# Side-chain changes in an antibody against UPF0102 protein BN3660_03481

Target, UPF0102 protein BN3660_03481 from Eubacteriales: MKNRKEQGRAGETAAASFLKKQGVRILLHNYQCRWGEIDLIGQEENTLLIVEVKTRTSSRQGYPCEAVDVRKQRKICRVYDHFRMERRLDDCQPVRFDVVEVVETVGGYYCRWIKNAFEYQGM

Starting Fv, with heavy (HC) and light (LC) chains each numbered sequentially: VH: EVQLVQSGAEVKKPGESLKISCKGSGYTFTKHWLGWVRQMPGKGLEWMGDIYPKKSATTYSEKFKVQVTISADKSISTAYLQWSSLKASDTAMYYCARLQSRILISPSNAQEYWGQGTLVTVSS VL: DIVMTQTPLSLSVTPGQPASISCRSSQSVLLSEGINLLHWYLQKPGQSPQLLIYKASNRASGVPDRFSGSGSGTDFTLKISRVEAEDVGVYYCSQLLTKPDTFGQGTKVEIK

Predicted structure:
Amino acid sequence: MKNRKEQGRAGETAAASFLKKQGVRILLHNYQCRWGEIDLIGQEENTLLIVEVKTRTSSRQGYPCEAVDVRKQRKICRVYDHFRMERRLDDCQPVRFDVVEVVETVGGYYCRWIKNAFEYQGM
Amino acid sequence: EVQLVQSGAEVKKPGESLKISCKGSGYTFTKHWLGWVRQMPGKGLEWMGDIYPKKSATTYSEKFKVQVTISADKSISTAYLQWSSLKASDTAMYYCARLQSRILISPSNAQEYWGQGTLVTVSS
Amino acid sequence: DIVMTQTPLSLSVTPGQPASISCRSSQSVLLSEGINLLHWYLQKPGQSPQLLIYKASNRASGVPDRFSGSGSGTDFTLKISRVEAEDVGVYYCSQLLTKPDTFGQGTKVEIK
Repeated sequence: MKNRKEQGRAGETAAASFLKKQGVRILLHNYQCRWGEIDLIGQEENTLLIVEVKTRTSSRQGYPCEAVDVRKQRKICRVYDHFRMERRLDDCQPVRFDVVEVVETVGGYYCRWIKNAFEYQGM
Repeated sequence: EVQLVQSGAEVKKPGESLKISCKGSGYTFTKHWLGWVRQMPGKGLEWMGDIYPKKSATTYSEKFKVQVTISADKSISTAYLQWSSLKASDTAMYYCARLQSRILISPSNAQEYWGQGTLVTVSS
Repeated sequence: DIVMTQTPLSLSVTPGQPASISCRSSQSVLLSEGINLLHWYLQKPGQSPQLLIYKASNRASGVPDRFSGSGSGTDFTLKISRVEAEDVGVYYCSQLLTKPDTFGQGTKVEIK
């Protein structure tokens, strides 16, 4: 069994590949600042996607995907606010906060895309 | 129609202060990045810094960071570029410019709208 | 800082003939596949700069189709298929990937 970091990186790679196949352009991986991290930043048409990747093994298959807790949601939004200022995005930019659940199986990775997993909680 | 109208030409002496302005109209002033660009006589363009008026958030080129202050007055849709003590080397044309609206995804957009420029002459 | 180098610095063109301007960056200005944060401006005599091309190859609103941009990474080209009198001025490339934003030295285009 891979350690949590190796499983996390493998899951993020699988999520990025899955989203690309769905027509999403991946802009950045692992965007970080002192407030935290965003796993993937992508683009679907005119909408900027802020994506949290949740990885689990097939032994947890059938369990509901855990919601992103409120503290994590606020942290992600704070990192997004930093990204906005760094990249000089304005308020006209549509944004959506999604989750991709990645389940590792013996045959590879299964991904489930949860659109609009939570609302922007801007400061 | 988007317009950026700058204050008029200035003739100053070294050591004097100066505040030049850029008034934006035809759009929601507070919701767009606006920046300043210097052009020394006979020279090219130099980015000085930007402001996002809604948040009063500024970024500066390190070259200009301690030499100028960028600010805005949201109530009159006006951005400012300010010197506390001018030098002869500050003689230049100064443009304000607004970044493209983020309808098309890109983390950094080009300067789409430009003011007419403010000529600042600093001589002894 | 990313240095933008333009060639030539001056170009004298017979009306109706093509023109080509090169811009080279000291570092890649590629954000992600297909997205280069490289822009072109024209400053006509006595005027403010105006945006011509954004993200390497996209014409700004109102820019004639005789203007085209191409390139990726560190090497970019602006082409004018048939130069007209109104195209006279100084052309600048610029990158906005890494602060500070930087401009090339400019290419002055004149009519012979």

All structures and effects on binding are computed predictions, not measurements.

1. What follows from HC I105S in CDR-H3 with LC I35E in CDR-L1? Prediction: The modelled interface deteriorates sharply from the starting design. HC Ile105 lay against target Gln43, and LC Ile35 against target Arg25. The variant cannot be placed reliably, so lost nonpolar packing is only a plausible cause.

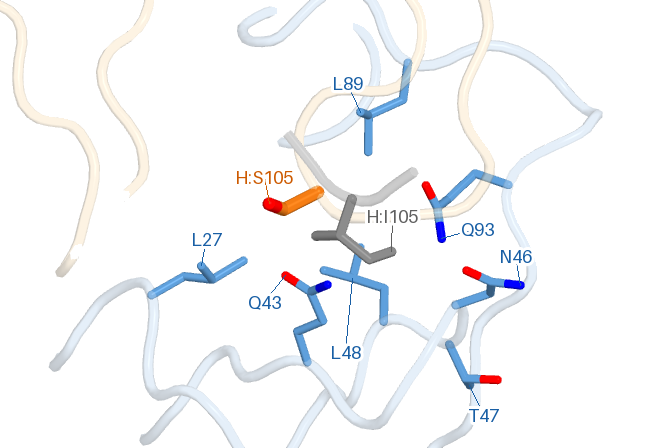
HC I105S, overlaid on the earlier pose near target Gln43, Asn46 and Leu48, with the old side chain gray, the new orange and target residues blue. These views use one predicted model apiece and draw its polar contacts as dashes; the discussion ignores those that don't recur across predictions.

2. How does HC I103T in CDR-H3 fare with LC D101E in CDR-L3? Prediction: A large deterioration results. HC Ile103 only grazed target Asn46, while LC Asp101 formed a salt bridge with target Arg88. No dependable pose emerges. Glutamate keeps the charge but may be too long here, although the polar threonine could also be responsible.

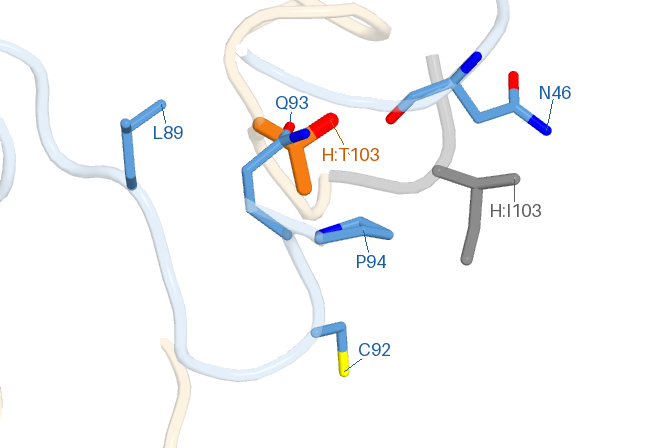
HC I103T, overlaid on the earlier pose near target Asn46 and Gln93.

3. What if HC W33R in CDR-H1 accompanies HC Q100K in CDR-H3? Prediction: The modelled interface deteriorates greatly. HC Trp33 rested on target Met85 and Arg88 and hydrogen-bonded to the target backbone at Arg88 and Leu89; HC Gln100 brushed target Asp90. The new contacts are uncertain, but removing the ring and adding positive charge near target Arg88 could both hurt.

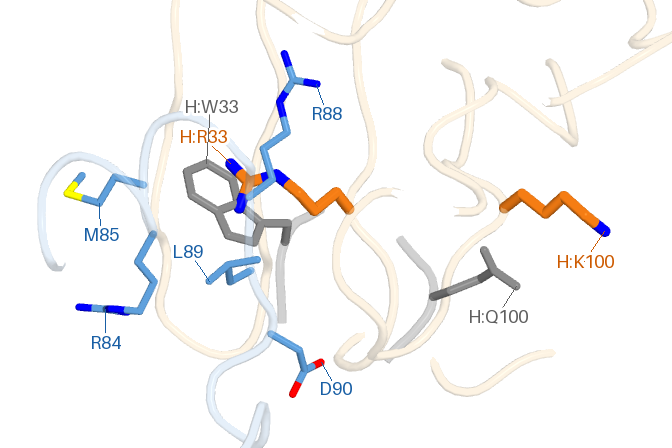
HC W33R and Q100K with target Met85, Arg88, Leu89 and Asp90.

4. Does HC K54R in CDR-H2 make a difference? Prediction: The modelled interface is essentially unchanged, and the change is not kept. Arginine preserves lysine's salt bridge to target Asp91 but sits near the positive target Arg84. Elsewhere, LC Glu33 loses its backbone hydrogen bond to target Arg25. Either basic side chain appears adequate.

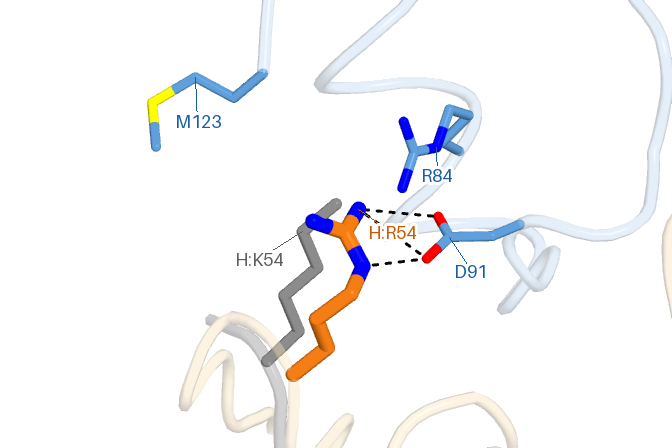
HC K54R with target Arg84, Asp91 and Met123.

5. What does HC S101K in CDR-H3 do? Prediction: The modelled interface deteriorates. Serine scarcely reached target Asp90 and Cys92, whereas lysine forms a salt bridge with that aspartate, and HC Lys54 and Lys55 settle against target Asp91. These apparent gains do not explain the result.

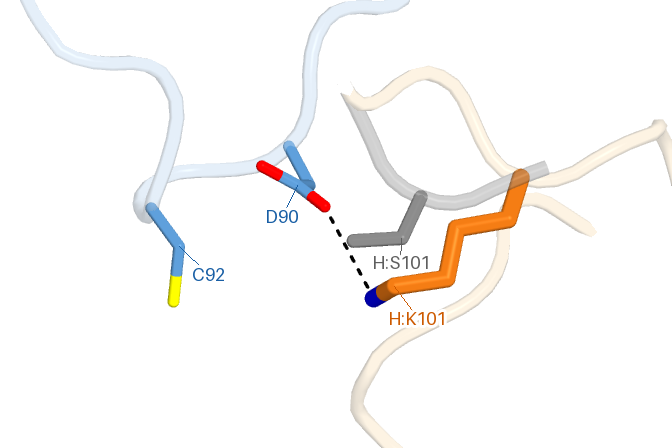
HC S101K with target Asp90 and Cys92.

6. How does the design respond to HC K31N and W33D, both in CDR-H1? Prediction: Its modelled interface deteriorates severely. HC Lys31 leaned on target Asp91, and HC Trp33 covered target Met85 and Arg88. No trustworthy pose remains. Variants with either charge at HC position 33 fare badly, suggesting that the ring matters, though neither isolates it.

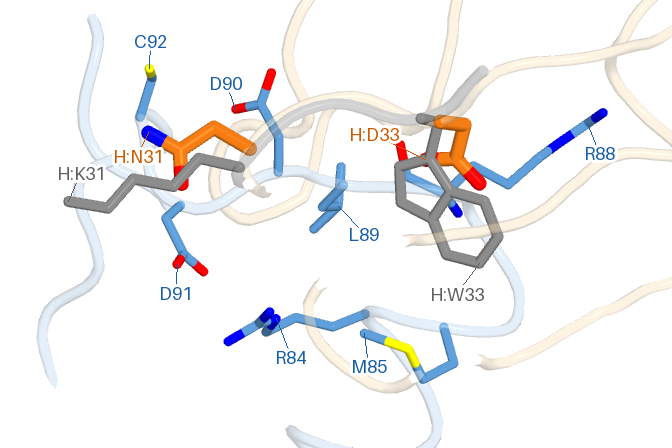
HC W33D and K31N, overlaid on the earlier pose near target Met85, Arg88 and Asp91.

7. What comes of HC Y52K in CDR-H2 plus HC S101R in CDR-H3? Prediction: The modelled interface deteriorates. HC Tyr52 packed against target Met85 and Asp90 and hydrogen-bonded to the side chain and backbone of target Asp91; HC Ser101 made only glancing contact. The variant's placement is unclear. Lysine probably cannot reproduce tyrosine's flat surface and hydroxyl, but variant 5 suggests that a basic residue at HC position 101 also carries a cost.

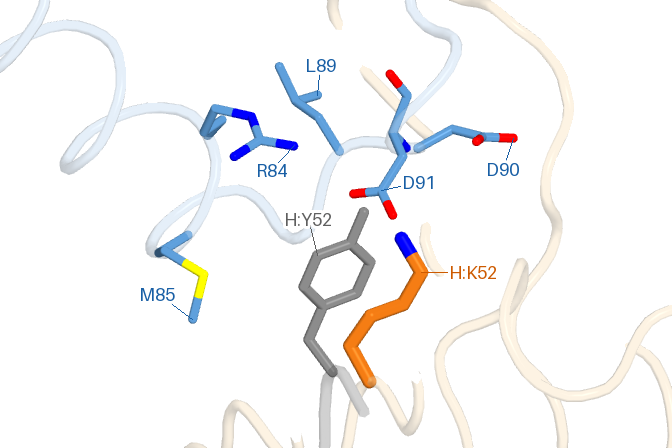
HC Y52K with target Met85, Asp90 and Asp91.

8. What is the effect of LC L31F in CDR-L1? Prediction: The modelled interface improves, and this variant replaces the starting design as the running best. Leucine skimmed target Leu27 and Leu28; phenylalanine packs against both and reaches target Phe83 and Arg87. The larger ring seems to cover a mostly hydrophobic patch more fully. HC Lys55 also gains a hydrogen bond to the backbone of target Met123.

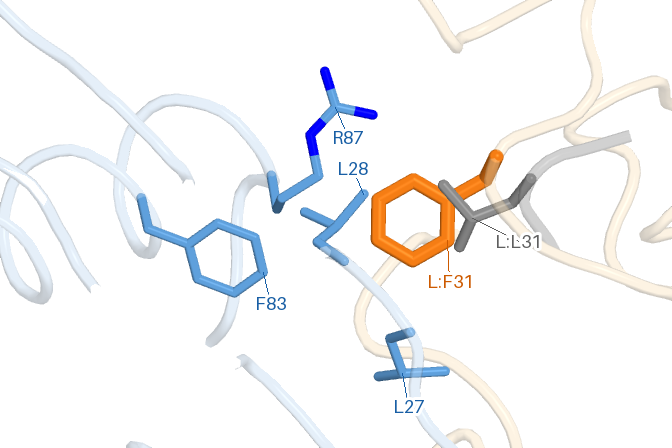
LC L31F with target Leu27, Leu28, Phe83 and Arg87.

9. Where do HC L99G in CDR-H3 and LC G34N in CDR-L1 lead? Prediction: Relative to the running best, the modelled interface deteriorates. Glycine gives up leucine's packing against target Arg88, and HC Trp33 loses its hydrogen bond to the backbone of target Leu89. LC position 34 hardly meets target Arg25 either way, so the missing leucine is the likelier cause.

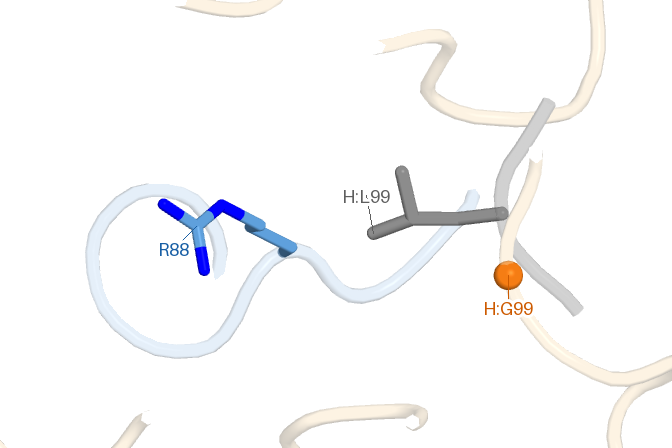
HC L99G with target Arg88.

10. What happens with HC K55A in CDR-H2 and HC P107E in CDR-H3? Prediction: The modelled interface holds about level, and the running best stands. Alanine removes a positive charge near target Arg84, but also the hydrogen bond to target Met123. Glutamate loses proline's contact with target Arg87. New packing may compensate: HC Ala57 meets target Met85, and HC Ile105 meets target Phe83 and Leu89.

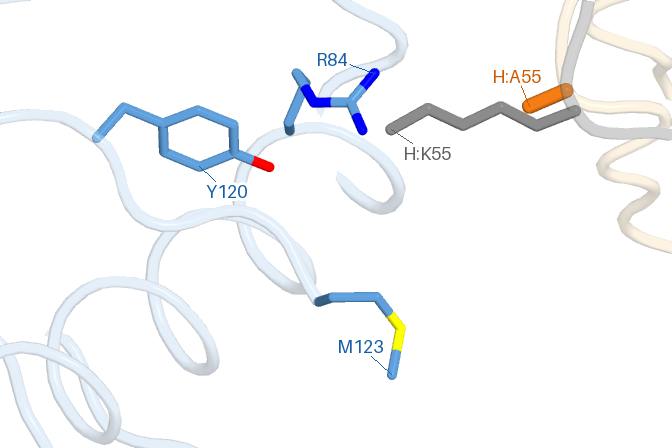
HC K55A with target Arg84, Tyr120 and Met123.

11. What if HC K55A is paired with HC I103L in CDR-H3? Prediction: The modelled interface improves, and both changes are carried forward. HC Ala55 again sheds the like-charge approach and the hydrogen bond. HC Leu103 lies against target Gln93, where isoleucine had no lasting contact, and HC Lys31 regains target Asp91. Leucine's different branching may help, though it is not tested alone.

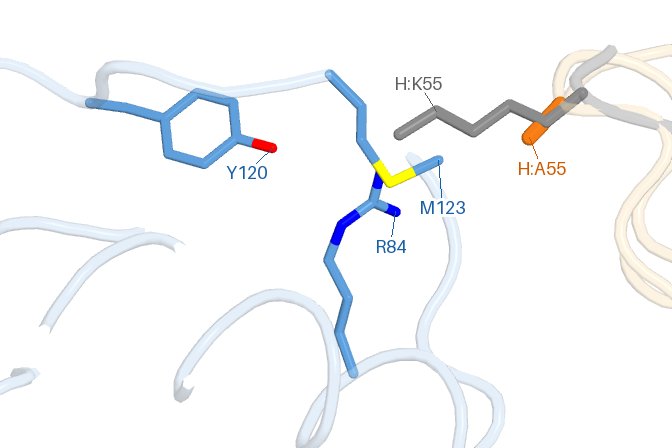
HC K55A beside target Arg84, Tyr120 and Met123.

12. How do the aromatic swaps HC W33Y in CDR-H1 and Y52F in CDR-H2 fare? Prediction: Together they make the modelled interface deteriorate. HC Tyr33 still touches target Arg88 but loses target Met85 and the hydrogen bonds to the target backbone. HC Phe52 rests on target Asp91 instead of Asp90, without tyrosine's hydrogen bonds. Packing by HC Lys31 and Asp50 also disappears. Aromatic character alone seems insufficient for this pair.

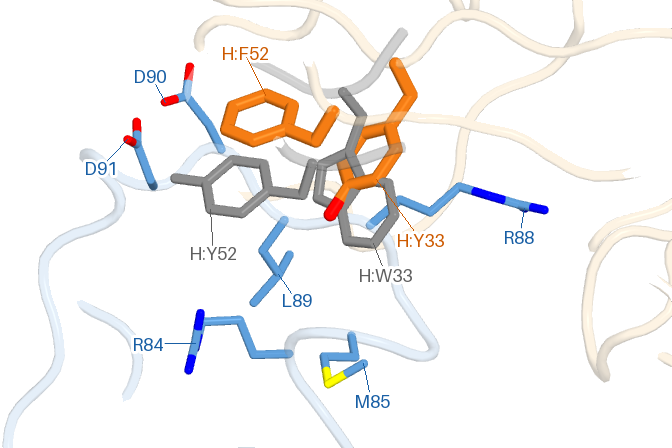
HC W33Y and Y52F with target Met85, Arg88, Asp90 and Asp91.

13. What results from HC Q100I and I105V, both in CDR-H3? Prediction: The modelled interface improves, giving a new running best. HC Ile100 hydrogen-bonds through its backbone to target Arg88, whereas glutamine brushed target Asp90. HC Val105 nestles among target Gln43, Asn46, Leu48 and Gln93, whereas isoleucine had come to graze only target Arg25 and Gln43. The pose shifts: HC His32, Tyr52 and Arg102 gain hydrogen bonds to target Asp90, Arg84 and Glu86, respectively, while HC Trp33 loses its bond to target Arg88 and HC Pro107 loses its packing. The benefit may come from reseating the loop as a whole.

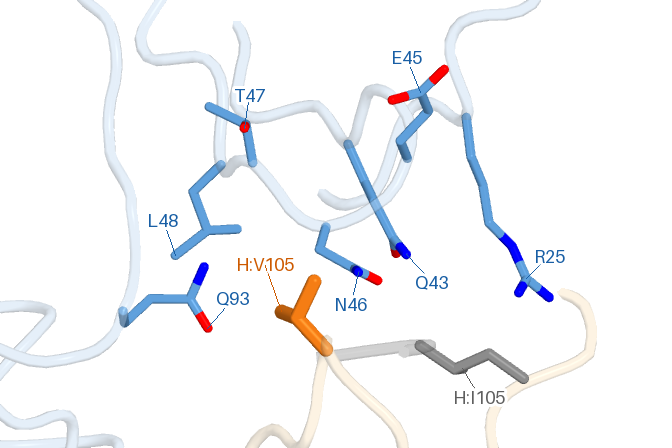
HC I105V with target Gln43, Asn46, Leu48 and Gln93.

14. What do HC L99S and S106I in CDR-H3 bring? Prediction: The modelled interface deteriorates. HC Ser99 lacks leucine's contact with target Arg88, and HC Ile106 only skims target Asn46, against which serine fitted. HC Leu104 and Val105 gain contacts, but HC Ile100 loses its backbone bond and HC Trp33 and Ala57 lose some packing. As in variant 9, a small residue at HC position 99 may leave target Arg88 poorly supported.

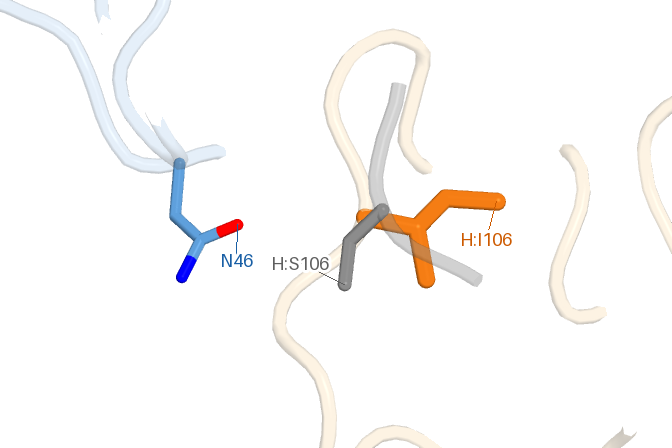
HC S106I with target Asn46.

The best design overall is variant 13, carrying LC L31F and HC K55A, Q100I, I103L and I105V. Its interface is confidently modelled and greatly improved over the start.

Final sequences: VH: EVQLVQSGAEVKKPGESLKISCKGSGYTFTKHWLGWVRQMPGKGLEWMGDIYPKASATTYSEKFKVQVTISADKSISTAYLQWSSLKASDTAMYYCARLISRLLVSPSNAQEYWGQGTLVTVSS VL: DIVMTQTPLSLSVTPGQPASISCRSSQSVLFSEGINLLHWYLQKPGQSPQLLIYKASNRASGVPDRFSGSGSGTDFTLKISRVEAEDVGVYYCSQLLTKPDTFGQGTKVEIK

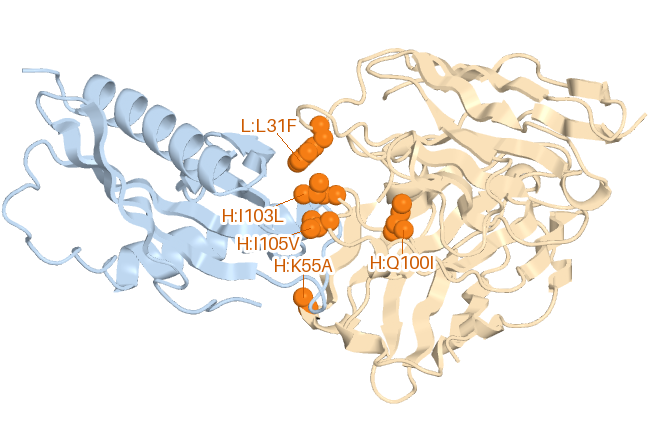
The final complex, with the target pale blue, the binder pale orange and side chains that differ from the start as orange spheres.

The predictions favor a binder that surrounds target Arg88 with acidic HC Asp50 and LC Asp101 and with the bulk of HC Trp33 and Leu99. Target Asp90 and Asp91 suit hydrogen-bond donors at HC His32 and Tyr52, plus lysine or arginine at HC position 54. Nonpolar side chains are favored alongside: LC Phe31 by target Leu28 and Arg87, HC Leu103 now by target Phe83 and Arg87, and compact HC Val105 by target Leu48.

They disfavor replacing the HC Trp33 and Tyr52 pair, shrinking HC Leu99, and placing a basic residue at HC position 101. Lengthening LC Asp101, or putting polar residues at HC positions 103 and 105 or LC position 35, also looks risky. Most of these cautions rest on paired changes, so the cost of each alone remains uncertain.